Side-chain changes in a minibinder against a RidA family protein

The target was a RidA family protein, with the sequence: MGKQIISTSGAPAAIGPYSQAVRVGQFLFASGQLGLDPVTGELPEGIEAQTRQALANMQAVLAAVGATPKDVVKTTIFLANMADFAIVNRIYAEIFGEEPPARSTVQVAALPKNGLVEIEMIVWLGD

The starting design was a 63-residue minibinder: MTLDEFLSKLNGKYLLFYLYKFKDGSKRYKVILRPKDASDYNSVRFIFVKTDENDEILSIIVK

Structure prediction before any mutation:
């Protein structure tokens, strides 16, 4: 049994020793998504814009394997500042409001590129 | 051409995401399109649209 590397042009390209996502059996393990715009390579200004972009990047990874948000079983939200939780939670609920995945939310010392939010997911792709 | 006119011409199911506004007032959208004739998931297209504040299209990038 091997692992399958998942790559899509709809999310920021991997620019280091990581994959956008890896499939093993019926599970997909996706790298955390910053709010990077995959066209410009830059973070938009503010937590709301970065959250919307991060979720859109996650949706691109889901689309690349034929999955939807309902197939996500776990998310982890990394915040630069826990004061942003309510804003991030409101936007997150637009995508995961129905039968939401298990979730952890934590504040970190720093995120890459001085990002304000990063969201990672684990997806169930059962045949 | 407006964003709505562009979307009406797509052949397939799509998801539209408003993302953010640039400093000059233009807006970024993302479209995830599964073409109607596509037989698998590697046919999904990602369309990045920039509009002015009135949703007149300024640029389109397909990936």
């Amino acid at each position: 049994m091997g692992k399958q590397i998942i790559s899509t042009s709809g999310a920021p390209a991997a620019i280091g020793p990581y994959s956008q996502a890896v499939r093993v059996g019926q599970f997909l393990f996706a790298s955390g998504q910053l709010g990077l715009d995959p066209v410009t390579g830059e973070l938009p200004e503010g937590i709301e814009a970065q959250t919307r972009q991060a979720l859109a990047n996650m949706q691109a990874v889901l689309a690349a394997v034929g999955a939807t948000p309902k197939d996500v079983v776990k998310t982890t939200i990394f915040l630069a500042n826990m004061a942003d939780f309510a804003i991030v939670n409101r936007i997150y609920a637009e995508i995961f409001g129905e039968e939401p995945p298990a979730r952890s939310t934590v504040q970190v010392a720093a995120l890459p590129k001085n990002g304000l939010v990063e969201i990672e997911m684990i997806v169930w792709l059962g045949d | 051409m407006t964003l709505d006119e562009f979307l009406s011409k797509l052949n397939g199911k799509y998801l539209l995401f408003y993302l953010y506004k640039f400093k000059d007032g233009s807006k970024r959208y993302k479209v995830i399109l599964r073409p109607k004739d596509a037989s698998d998931y590697n046919s999904v297209r990602f369309i990045f649209v920039k509009t002015d504040e009135n949703d007149e299209i300024l640029s389109i990038i397909v990936k």

All structures were computer models, and effects on binding were predicted from the modelled interfaces, not measured.

1. F48Y was predicted to leave binding about the same. Binder F48, on the third strand, packed against target loop residues P38 and V39. Tyrosine kept these contacts and added a hydrogen bond to the backbone of target G10, but binder Y20 stopped packing against target D37, possibly offsetting the gain. The starting sequence remained the working design.

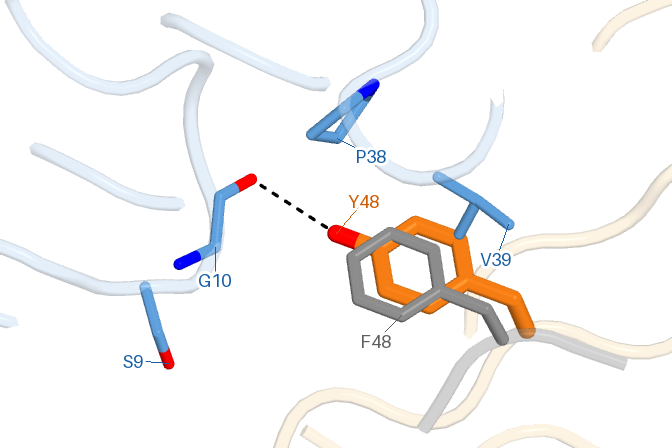
F48Y near target G10, P38 and V39, with the old side chain in gray, the new one in orange and target residues in blue. In every panel, a dashed line is a polar contact in that particular model; the text counts only contacts that most of the models share.

2. F17M was predicted to strengthen binding and was carried forward. On the binder's first strand, phenylalanine had packed against target Q59, whereas methionine also reached A56 on the same helix. Binder L19 gained contact with target A56, and binder F46 with target A63. The slimmer, flexible side chain may have let the sheet settle more closely against the helix.

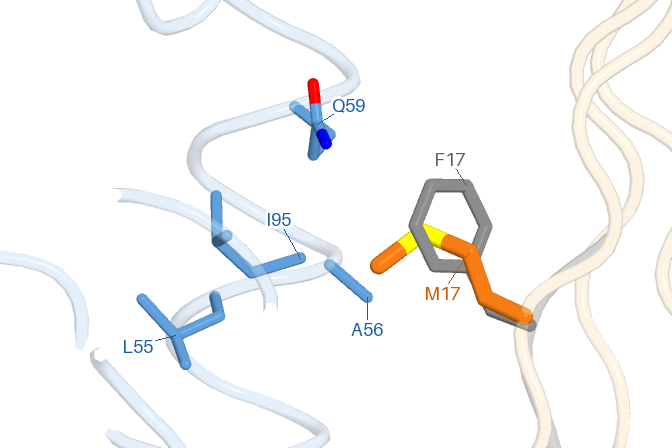
F17M beside target A56 and Q59.

3. The R28E variant was expected to be a much weaker binder and was discarded. Binder R28, on the second strand, had formed a salt bridge with target D37 and packed against V39. The variant could not be placed reliably on the target, plausibly because glutamate turned an attraction to D37 into a repulsion.

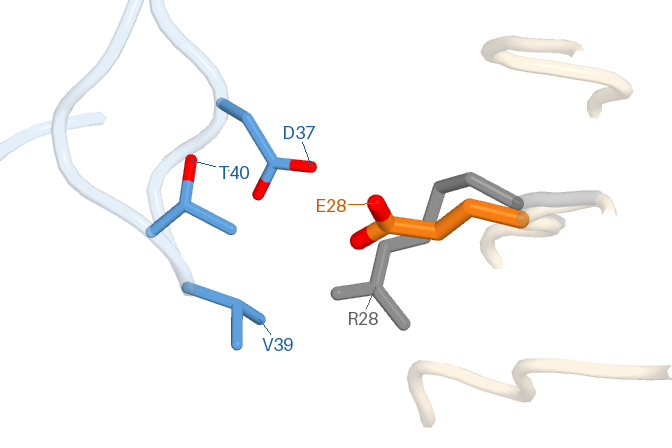
R28E laid onto the earlier design's pose, with target D37, V39 and T40.

4. F48R was predicted to weaken binding sharply. In the working design, the F48 ring lay against target G10, P38 and V39, and with arginine no dependable binding arrangement emerged. Since tyrosine had been tolerated here, this largely nonpolar patch probably suited an aromatic ring better than a flexible, charged side chain. F48 was retained.

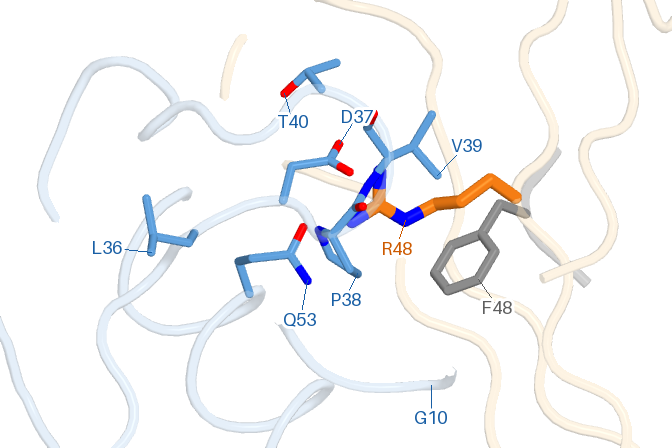
F48R superimposed on the earlier design's pose, near target G10, P38 and V39.

5. Together, N11D/M17F gave what was expected to be a weaker binder, and neither change was kept. Binder loop position 11 made no lasting target contact as either residue. The restored F17 touched target Q59 but not A56, while binder L19 lost target A56 and binder F48 lost target G10. This agreed with the preference for methionine in variant 2, although a contribution from N11D could not be excluded.

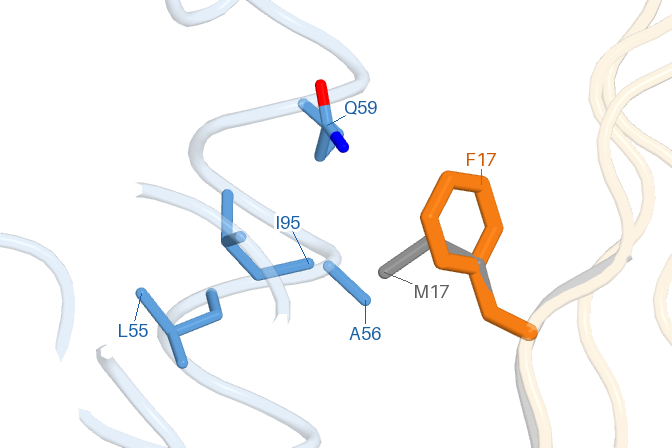
The M17F change next to target A56 and Q59.

6. For L19Y, the prediction was a large weakening of binding. Binder L19, on the first strand, had rested against R52, Q53 and A56 of the target helix. The tyrosine variant had no well-defined position on the target, suggesting that the longer, rigid side chain did not fit where leucine did. L19 stayed.

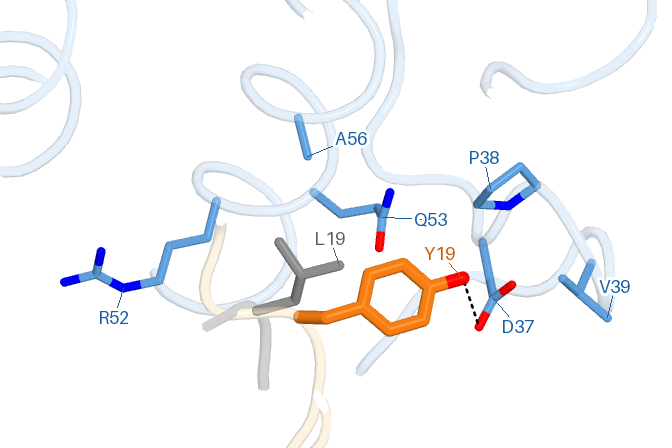
L19Y with target R52, Q53 and A56.

7. K36D made little difference to predicted binding and was not adopted. Neither lysine nor aspartate at this binder loop position contacted the target consistently, which probably explained why reversing the charge mattered so little.

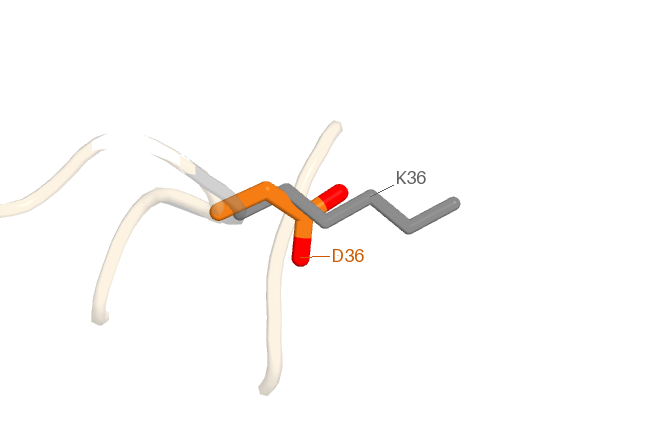
K36D, with no target residue close enough to be drawn.

8. The double change Y20F/I32V was predicted to weaken binding greatly and was dropped. Binder Y20, on the first strand, had hydrogen-bonded to target D37 and packed against D37, P44 and A49. Binder I32, on the second, had packed against target Q59. The variant yielded no trustworthy model of the complex. Phenylalanine lacks the hydrogen-bonding hydroxyl and valine has a shorter reach, so either change, or both, could have been responsible.

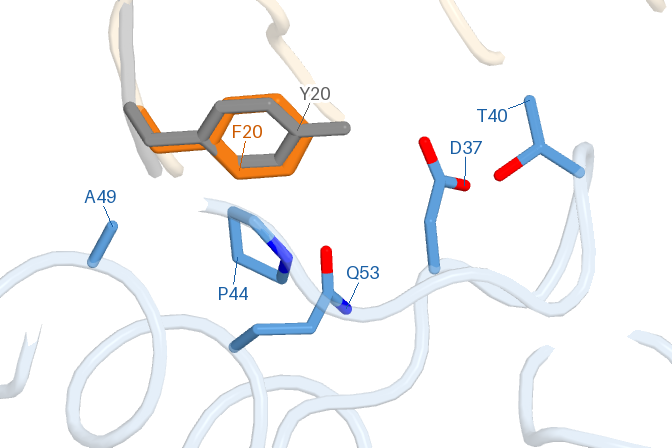
The Y20F change among target D37, P44 and A49.

9. With F46V, the design was expected to be a far weaker binder. Binder F46, on the third strand, had spanned target G10 in a loop and A60 and A63 in the helix. Such small residues leave room for a broad ring, and valine probably could not cover them. The variant's placement on the target was uncertain, and F46 was kept.

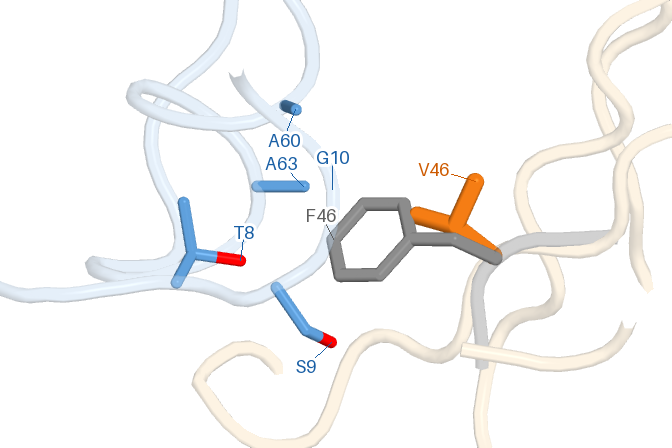
F46V overlaid on the earlier design's pose, with target G10, A60 and A63.

10. I32Y was predicted to weaken binding severely and was set aside. Tyrosine packed against target A63 instead of Q59, which isoleucine had touched. Elsewhere, binder Y18 lost contact with target R52, L19 with target A56 and F48 with target G10. Such scattered losses suggested that the bulky ring had shifted the binder's sheet on the target.

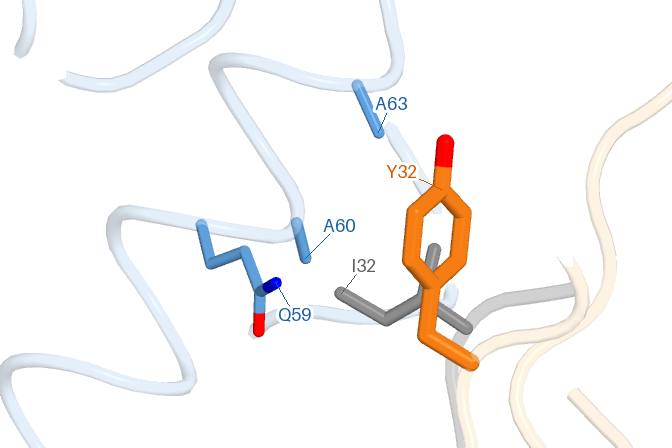
I32Y facing target Q59, A60 and A63.

11. L15H/A38P was expected to be a stronger binder and became the working design. Position 15, on the binder's first strand, only grazed target Q59 as either residue, and binder loop position 38 had no stable target contact before or after. Binder V44 gained packing against target A63, while binder M17, Y18 and L19 lost contact with target Q59, R52 and Q53, respectively. These contacts did not explain the gain. Histidine offers polar groups and proline can stiffen a loop, but neither change was tested alone.

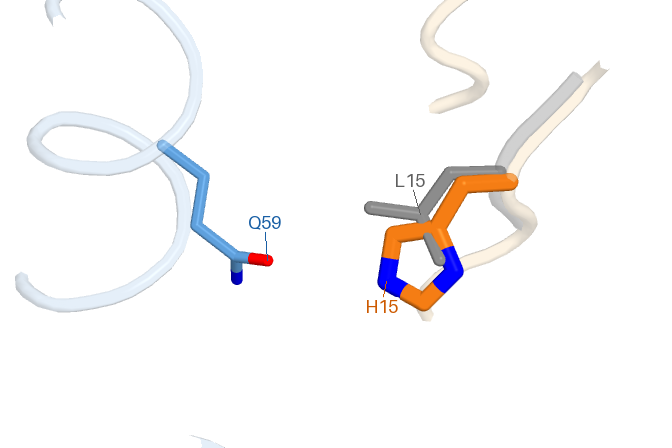
The L15H change beside target Q59.

12. A large loss of binding was predicted for F46L, so F46 again stayed. The packing of binder F46 against target G10, A60 and A63 gave way to a complex that could not be modelled with confidence. Leucine is larger than valine and also hydrophobic, so the two results together suggested a need for the size or flat face of the ring.

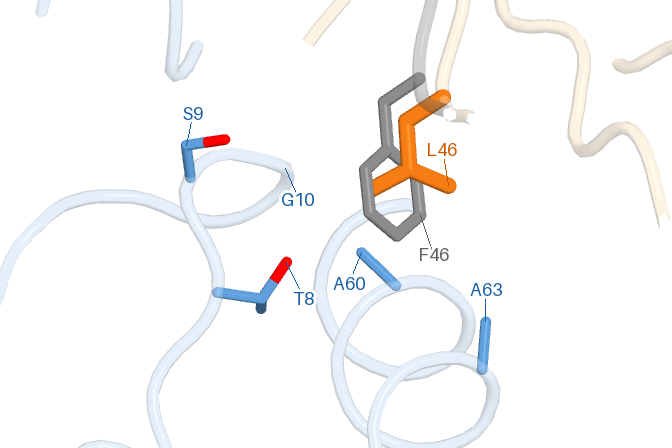
F46L near target G10, A60 and A63.

13. K23E left predicted binding essentially unchanged and was not carried forward. Binder K23, in a loop, had only brushed target E45, and glutamate put a like charge near that residue. The expected repulsion had little apparent effect, perhaps because flexible side chains at the interface edge can turn toward water.

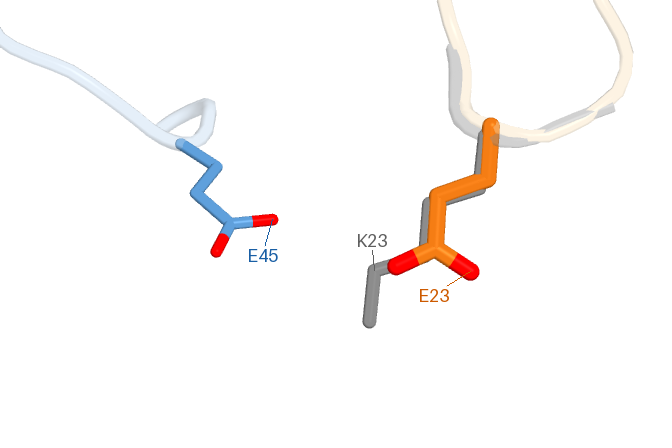
K23E close to target E45.

14. The K63Q variant was expected to be a much weaker binder. The binder's last residue, on the fourth strand, packed against target S9 as both lysine and glutamine, so the contacts did not account for the loss. Lysine's charge or length may have mattered, and K63 was retained.

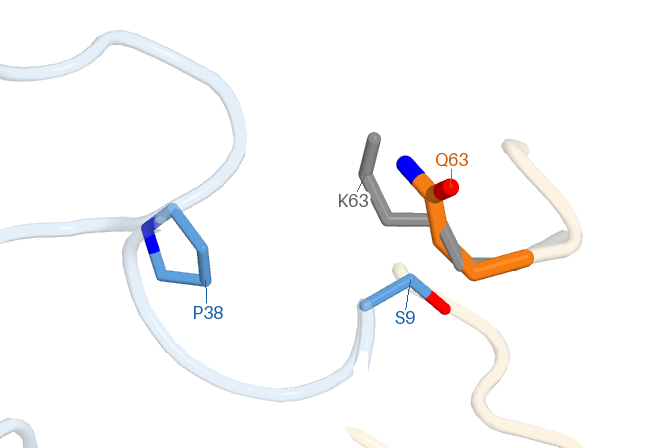
K63Q with target S9 and P38.

15. K30F was predicted to strengthen binding greatly and joined the working design. Binder K30, on the second strand, had hydrogen-bonded to the backbone of target G10 and A56. Phenylalanine gave up those bonds and packed against target A56 and A60. Covering these alanines with a nonpolar ring was probably more favorable than holding a charged group there, away from water.

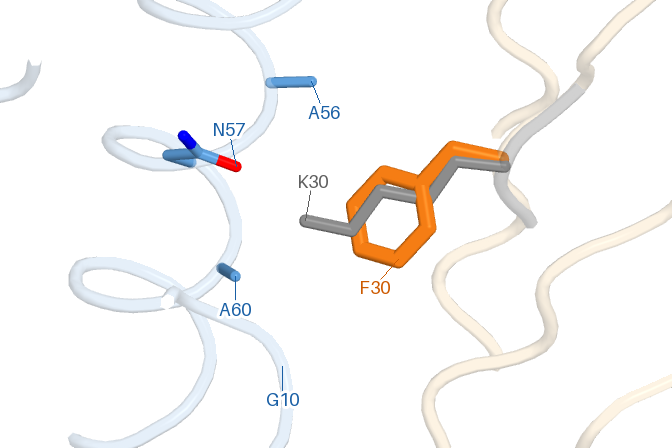
K30F near target G10, A56 and A60.

16. F30L/V44A was predicted to weaken binding substantially and was not kept. Binder L30 made only slight contact with target A56 and none with A60, and A44, in a binder loop, scarcely reached target A63, against which valine had packed. Binder I32 also lost A63, although binder M17 and Y18 regained target Q59 and R52. Both smaller side chains probably left the helix less well covered, but their effects were not separated.

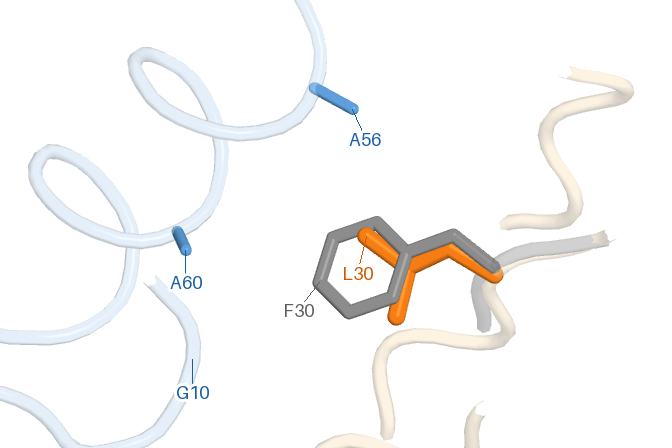
The F30L change with target G10, A56 and A60.

17. R34E/V44A was expected to be a weaker binder, and the working design stood. Binder R34, on the second strand, and V44 had both packed against target A63, and neither replacement kept a steady target contact. Lost coverage of A63 was a plausible cause, though it could not be assigned to one change. The loss was milder than in variant 16, which shared V44A, suggesting that F30L had added to the damage there.

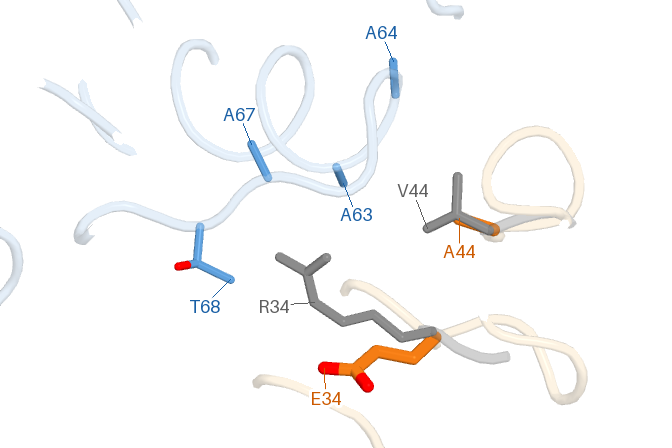
R34E/V44A near target A63 and A64.

The best design overall was variant 15, which carried L15H/F17M/K30F/A38P and was expected to be a much stronger binder than the starting design. Its sequence was: MTLDEFLSKLNGKYHLMYLYKFKDGSKRYFVILRPKDPSDYNSVRFIFVKTDENDEILSIIVK

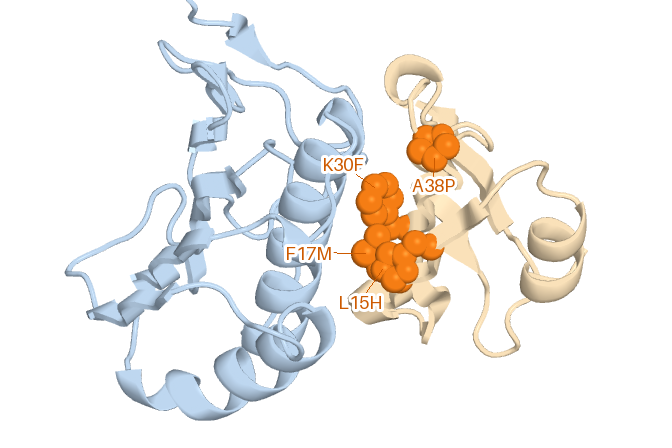
The final complex, with the target in pale blue, the binder in pale orange and side chains that differ from the start as orange spheres.

The final interface was modelled with confidence, and the predictions favored close nonpolar packing from the binder's sheet onto the target helix around A56, A60 and A63. They favored phenylalanine at binder positions 30 and 46 over this alanine-rich surface, with the slimmer M17, L19 and I32 alongside. Binder R34 and V44 added coverage of target A63. Binder H15 hydrogen-bonded to target Q59 in the final model, but its benefit was never separated from that of A38P.

At the target loop from D37 to V39, the predictions favored arginine at binder position 28 to pair with D37, and an aromatic ring, phenylalanine or tyrosine, at position 48 against P38 and V39. They also supported keeping binder K63 beside target S9 and, less directly, binder Y20 with its hydrogen bond to D37. Charge mattered little at binder positions 36 and 23, even though K23 formed a salt bridge with target E45 in the final model. The predictions argued against tyrosine at binder positions 19 and 32, smaller aliphatic residues at 46, an acid at 28 and arginine at 48.